Substitutions in a nanobody modelled against a bacterial DUF433 protein

The starting design is a nanobody (VHH) that sits across helices, loops and a short strand of a bacterial DUF433 domain-containing protein. All structures are predicted, and the binding outcomes are computed from their interfaces rather than measured.

Target sequence: MPELEPTPQSIWQYLVSRPHPWRKQLYVKGRRLLASTVWQDMQLNTLSPEEAAENFSLPIAAVNEIIRYCEANHELIKMEAEEERYRLEQQGVRVESQAAS

Starting design: QVQLVESGGGLVQPGGSLRLSCAASGFPFRGYFMNWVRQPPGKGLEWVSGINGAGSLKVYADSVEGRFTIIRDNDKKMVYLQMTSLKTEDTAVYYCAKDESDPFDIPSPELDHEGQGTQVTVSS

Backbone model:
């Protein structure tokens, strides 16, 4: 039986891990921009990859990589959004979601 | 050059409403968590509200929850703060501020703000 191997961080050309106490998803290399921020904006605003590349000032290849990454890691991204909401609420911040939370 | 230009402030009575605007330019606006912070007379900066890049997450200080609504328009690169049920303690200079999309430290008065702010005065 072939075994799925973990995707090594080194195969992402445009995405990088950053040290963080609880966040594990990848960031756009050279930026403090989460891959999921681009992906979520594309979904909510129905952006093409070309539109996202222009809007975020990214190469089109980076946007295509972001899409592949986020689709493959959808559960991690969902878990981290929930963790973010929890931590904000623990800090006394009131949170309101505009998407079907 | 990064610019954040606030407007829409004014003098209102308690219970009144105002809508603040922030026009952004010089950076990839959609990639930034945007915030309103305020500085009451003689006091330091106080975080008020924030909104993520997609507009899918809005956060508020407890003191303004239920009265203020943050809105963004990514096509026009605008952020708004709709304020209702204003109180005298809301009197402050209001600034918009950006933080690139890692919001785990959202309630931070150290956020980058660039503009002159817009004065809100709530007085009877």
């Amino acid at each position: 039986m072939p075994e799925l191997e973990p995707t090594p961080q080194s195969i992402w050309q445009y995405l990088v891990s950053r040290p963080h106490p609880w966040r594990k998803q990848l960031y756009v290399k050279g930026r403090r921009l989460l891959a999921s921020t681009v992906w979520q904006d594309m979904q909510l605003n129905t952006l093409s990859p070309e539109e996202a590349a222009e809007n975020f000032s990214l190469p089109i290849a980076a946007v295509n990589e972001i899409i592949r990454y986020c689709e493959a890691n959808h559960e991690l991204i969902k878990m981290e959004a929930e963790e973010e909401r929890y931590r904000l609420e623990q800090q006394g911040v009131r949170v309101e979601s505009q998407a079907a939370s | 050059q990064v610019q954040l230009v606030e407007s829409g402030g004014g003098l209102v009575q308690p219970g009144g409403s105002l809508r603040l605007s922030c026009a952004a330019s010089g950076f990839p606006f959609r990639g930034y968590f945007m915030n309103w912070v305020r500085q009451p007379p003689g006091k330091g900066l106080e975080w008020v509200s924030g909104i993520n890049g997609a507009g899918s997450l809005k956060v508020y200080a407890d003191s303004v929850e239920g009265r203020f609504t943050i809105i963004r328009d990514n096509d026009k690169k605008m952020v708004y703060l709709q304020m209702t049920s204003l109180k005298t303690e809301d009197t402050a200079v209001y600034y918009c501020a950006k933080d690139e999309s890692d919001p785990f430290d959202i309630p931070s008065p150290e956020l980058d703000h660039e503009g002159q702010g817009t004065q809100v005065t709530v007085s009877s």

Numbering is sequential along each chain, not by an antibody scheme. Binder S56, K58 and Y60 form backbone hydrogen bonds with target Q98, E96 and R94, while binder W47 and V59 rest against target V93. Salt bridges join binder R30, D62, E100 and D102 to target D41, R94, R31 and R23, respectively.

The first variant is E100K+I106L. Binder E100 lies against target R31, R32 and L33, pairing with R31, while I106 has no steady contact. The change is expected to reduce affinity and is dropped. No reliable pose emerges. Lysine may be repelled by the arginines, though neither substitution is tested alone.

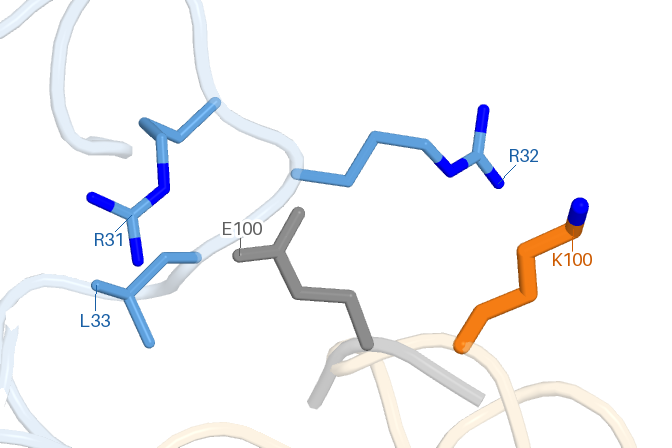
E100K beside target R31, R32 and L33, with the old side chain gray, the new one orange and target residues blue. Only one of the repeated predictions is pictured each time, with dashes for its possible hydrogen bonds; a bond that most other predictions lack is treated as absent in the text.

D102S removes the binder carboxylate that pairs with target R23. Predicted affinity is about the same, so the starting design is retained. Serine finds no steady partner, and binder D105 now lies near the like-charged target E84. The salt bridge appears dispensable here.

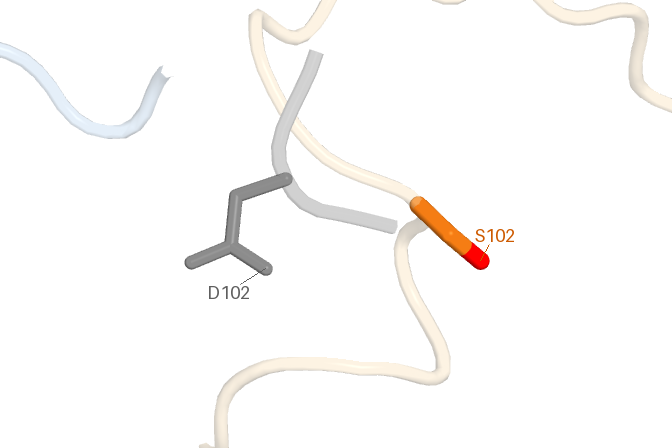
D102S, with the old binder laid onto the new pose and no target residue close enough to draw.

G31V adds a branched side chain where the binder only grazes target L33 and F56. It is expected to reduce affinity and is set aside. The binder cannot be placed with confidence, possibly because valine is too wide for the space.

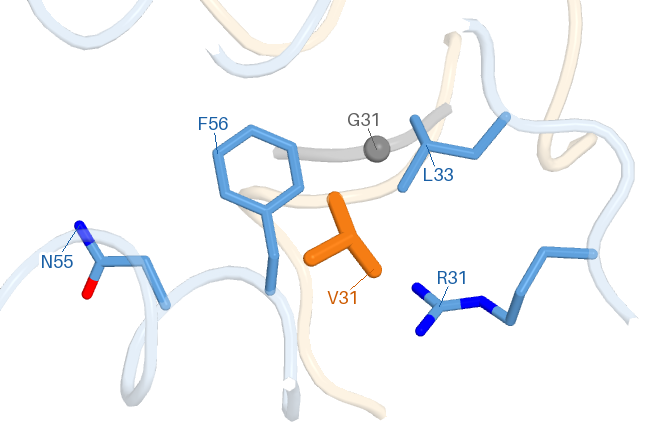
G31V with target R31, L33, N55 and F56.

S56Y+V59W puts aromatic rings at binder S56, which bonds to the backbone of target Q98, and V59, which contacts target V93 and V95. Reduced affinity is predicted, and neither is kept. The pose is uncertain, but either ring could crowd the backbone pairing.

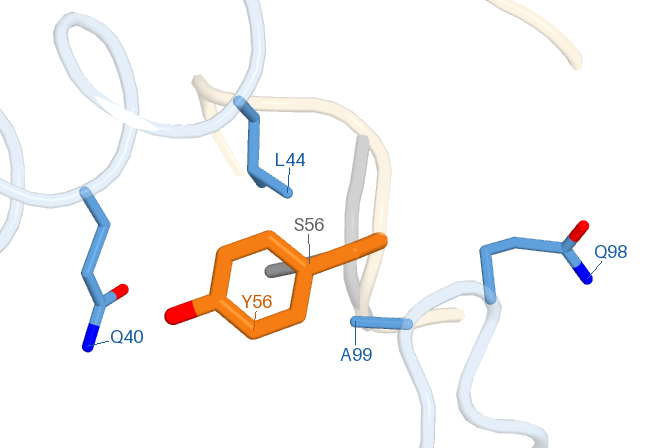
S56Y laid onto the earlier design's pose, with target Q40, L44, Q98 and A99.

G53R+S56D introduces charges at binder G53, which brushes target D41, and at S56, the partner of target Q98. The pair is expected to reduce affinity greatly and is discarded. With no dependable pose, crowding by arginine is only one possible explanation.

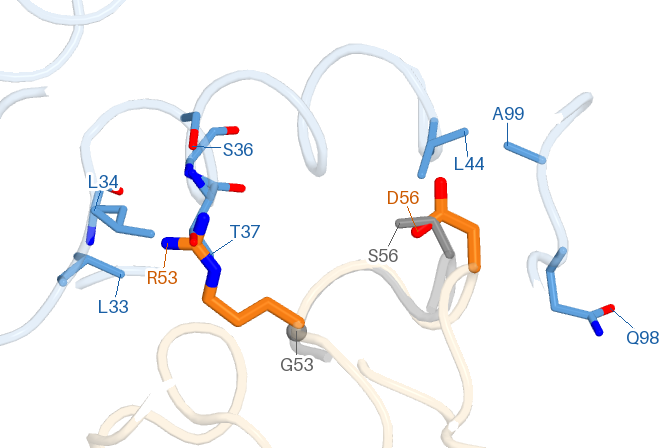
G53R+S56D laid onto the earlier design's pose, with target residues including L33, T37, L44 and Q98.

A54P replaces a binder alanine that rests against target D41. It is expected to enhance affinity and gives the best design so far. Proline contacts target T37, Q40 and D41, and its backbone hydrogen-bonds to N45. Binder R30 also gains a hydrogen bond to target N55. The ring probably fits the helix surface more fully while stiffening the binder loop.

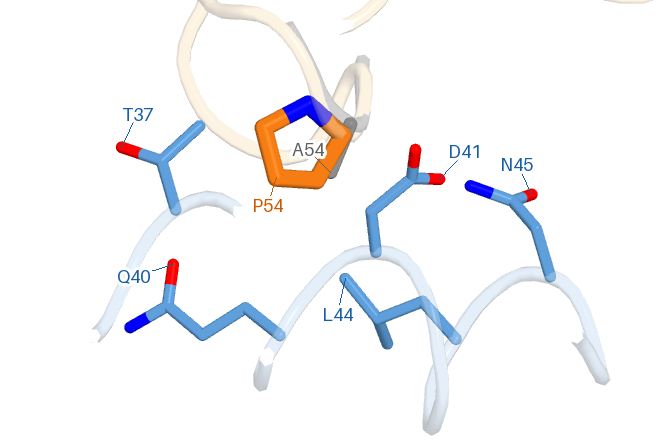
A54P with target T37, Q40, D41, L44 and N45.

On that background, S101E+D102S alters binder S101, in light contact with target R32, and D102, which pairs with target R23 but lies near the acidic E84. Enhanced affinity is predicted, and both are carried forward. Binder E101 forms a salt bridge with target R32 and binder D105 takes over the one with R23, although binder F104 leaves target R87. Since D102S alone was neutral earlier, the benefit plausibly comes from the new glutamate or from the two together.

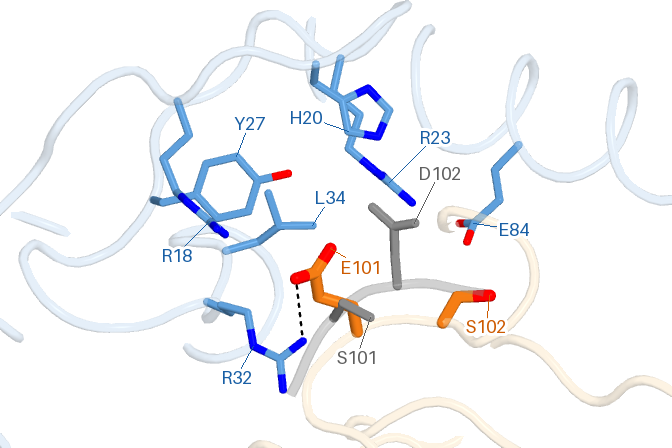
S101E+D102S with target residues including R23, R32, L34 and E84.

P28T+G31A changes two lightly engaged binder residues, P28 near target R31, N55 and F56, and G31 near target L33 and F56. This variant is expected to enhance affinity and becomes the best design so far. Binder A31 settles against target F56, while T28 stays peripheral. The salt bridge to target R31 passes from binder E100 to E101, which also gains contacts with target L33 and the R32 backbone. A methyl group may fill a small gap, but its effect cannot be separated from that of P28T.

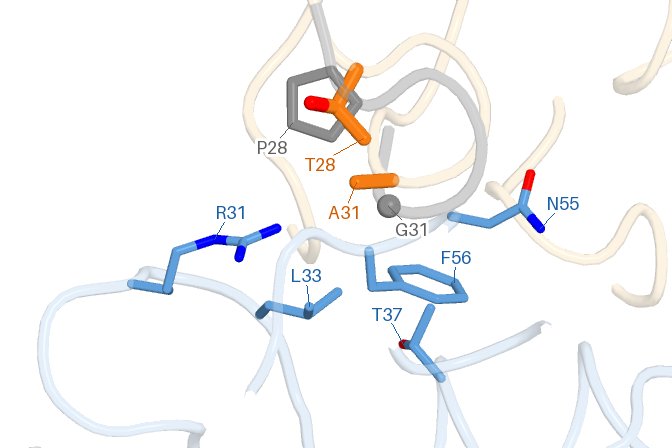
P28T+G31A with target R31, L33, T37, N55 and F56.

A31W enlarges the binder side chain facing target F56. A large reduction in affinity is expected, so alanine stays. Tryptophan reaches target R31, L33 and F56, but binder E101 loses its salt bridge to target R31, and both E101 and S102 lose hydrogen bonds to the target R32 backbone. As with valine, the site seems short of room, and the added contacts apparently displace a neighbouring binder loop.

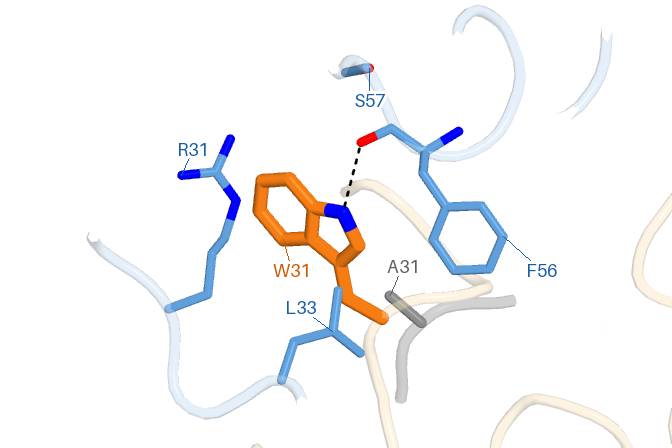
A31W with target R31, L33, F56 and S57.

S56Q+P103V replaces binder S56, now hydrogen-bonded to target Q40 and the Q98 backbone, and P103, which skims target R23 and E84. It is expected to reduce affinity and is not adopted. Glutamine keeps the Q40 bond and touches target L44, and valine meets target R23 and L34, but the backbone bond to Q98 disappears. That loss, or a looser loop without proline, may outweigh the new packing.

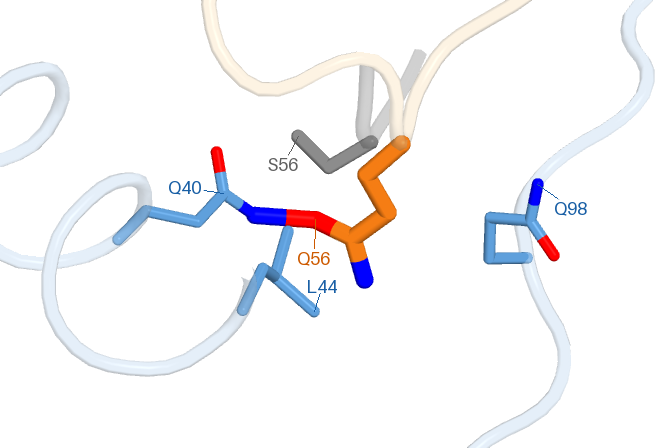
S56Q with target Q40, L44 and Q98.

T28S+R30K makes two conservative changes. Binder T28 only grazes target N55 and F56, whereas R30 pairs with target D41, hydrogen-bonds to N55 and lies against L47 and F56. Predicted affinity is sharply reduced, and the variant is dropped. No convincing pose is found. Lysine probably cannot reproduce the network of arginine's broad guanidinium group, although T28S may contribute.

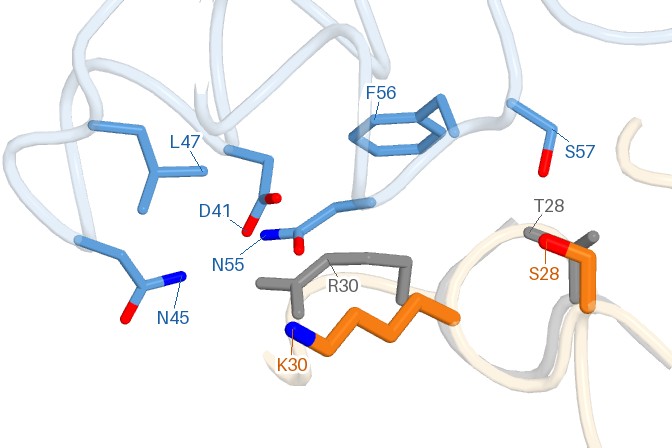
T28S+R30K with target residues including D41, L47, N55 and F56.

S56Q+L57H changes the binder serine bonded to target Q40 and Q98, along with a leucine loosely touching target E84, L88 and V95 through S97. This combination is expected to reduce affinity greatly and is rejected. The pose is too uncertain for contacts to explain why.

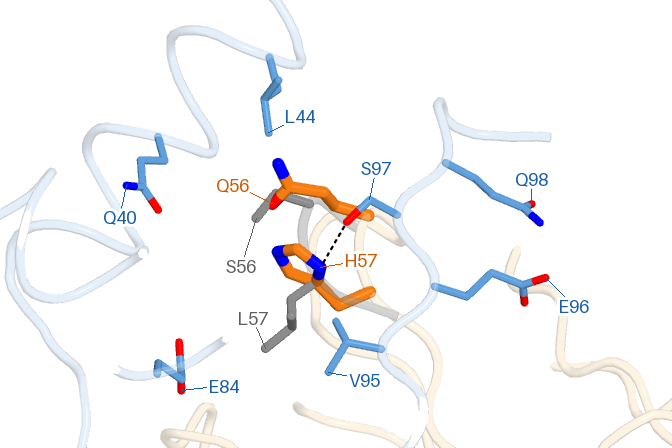
S56Q+L57H with target residues including Q40, E84, V95 and Q98.

I106P replaces a binder isoleucine that now leans on target V93. Affinity is expected to be reduced, so isoleucine remains. Proline merely brushes target Q91, and binder S102 loses its hold on target L34 and T37. Losing the hydrophobic contact may unsettle the wider loop.

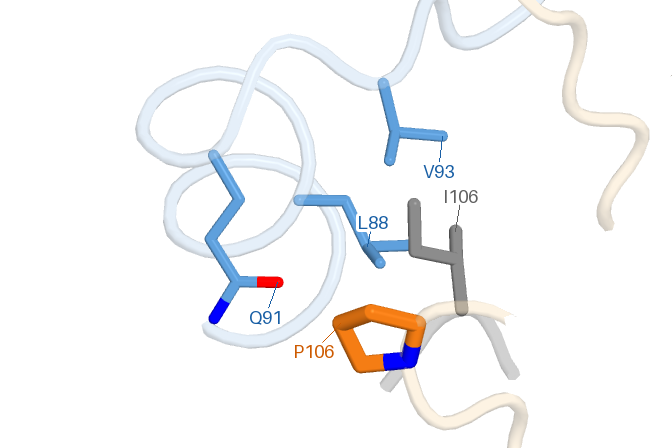
I106P with target L88, Q91 and V93.

V59T swaps a methyl for a hydroxyl where the binder meets target V93 and V95. The substitution is expected to reduce affinity and is not retained. Threonine keeps only the V93 contact, and binder E101 loses interactions with target R31, R32 and L33. The two target valines likely prefer a nonpolar partner; the cause of the losses at E101 is unclear.

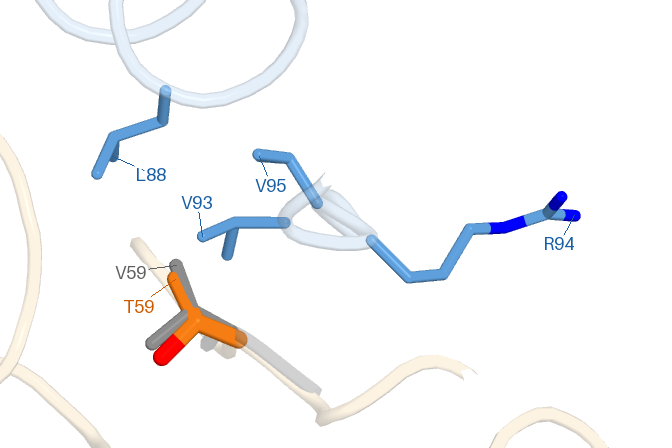
V59T with target L88, V93, R94 and V95.

S56P+F104S alters binder S56, bonded to target Q40 and Q98, and F104, which rests on target H20. Greatly reduced affinity is predicted, and neither is kept. Proline touches target L44 but makes neither hydrogen bond, and serine scarcely reaches target H20, W22 and R23. Proline's lack of a backbone NH and the missing aromatic ring could both matter.

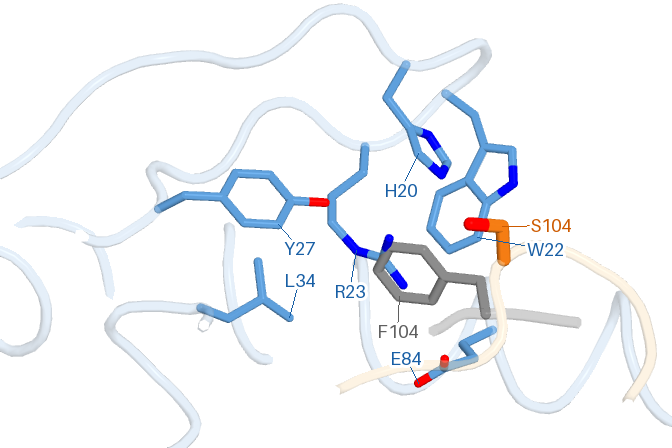
F104S with target residues including H20, W22 and R23.

L57N+I106G removes two hydrophobic binder side chains, L57 loosely beside the target strand and I106 on target V93. The pair is expected to reduce affinity strongly and is discarded. Asparagine hydrogen-bonds to target S97, but glycine has no steady contact, and binder Y60 and S102 lose hydrogen bonds to target E96 and L34, respectively. The resemblance to I106P suggests that losing isoleucine accounts for part of the cost.

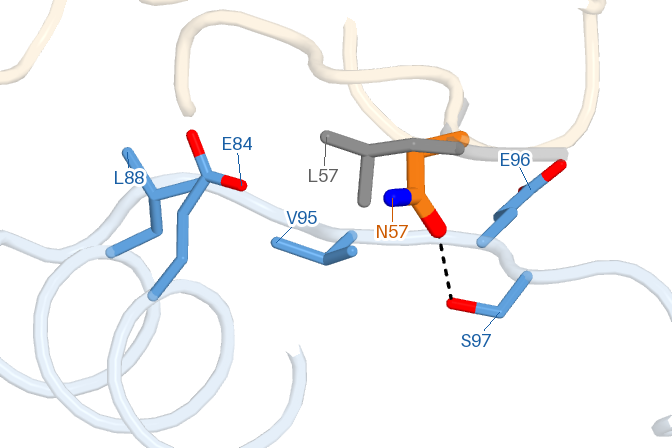
L57N with target E84, L88, V95, E96 and S97.

The best design overall is P28T+G31A+A54P+S101E+D102S. Its interface is confidently predicted, and together these substitutions are expected to enhance affinity greatly over the start.

Final design: QVQLVESGGGLVQPGGSLRLSCAASGFTFRAYFMNWVRQPPGKGLEWVSGINGPGSLKVYADSVEGRFTIIRDNDKKMVYLQMTSLKTEDTAVYYCAKDEESPFDIPSPELDHEGQGTQVTVSS

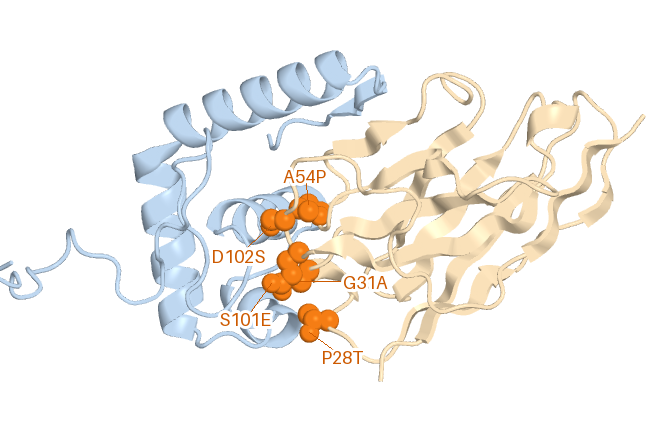
The whole final complex, with the target pale blue, the binder pale orange and side chains that differ from the start as orange spheres.

Against this target, the predictions favor backbone pairing from binder S56, K58 and Y60 to the target's R94 to Q98 segment, with nonpolar binder W47, V59 and I106 covering target V93 and V59 also reaching V95. The target's basic R31 and R32 suit acidic side chains at binder 100 and 101, followed by a small polar residue at 102. Around target D41 and F56, the favored binder residues are arginine at 30, alanine at 31 and proline at 54.

The predictions disfavor bulk at binder 31, a polar side chain at 59 and proline at 106. They also argue for keeping binder R30, S56 and E100, though that evidence comes only from paired substitutions. Extra local contacts are unlikely to help when they cost hydrogen bonds to the target backbone.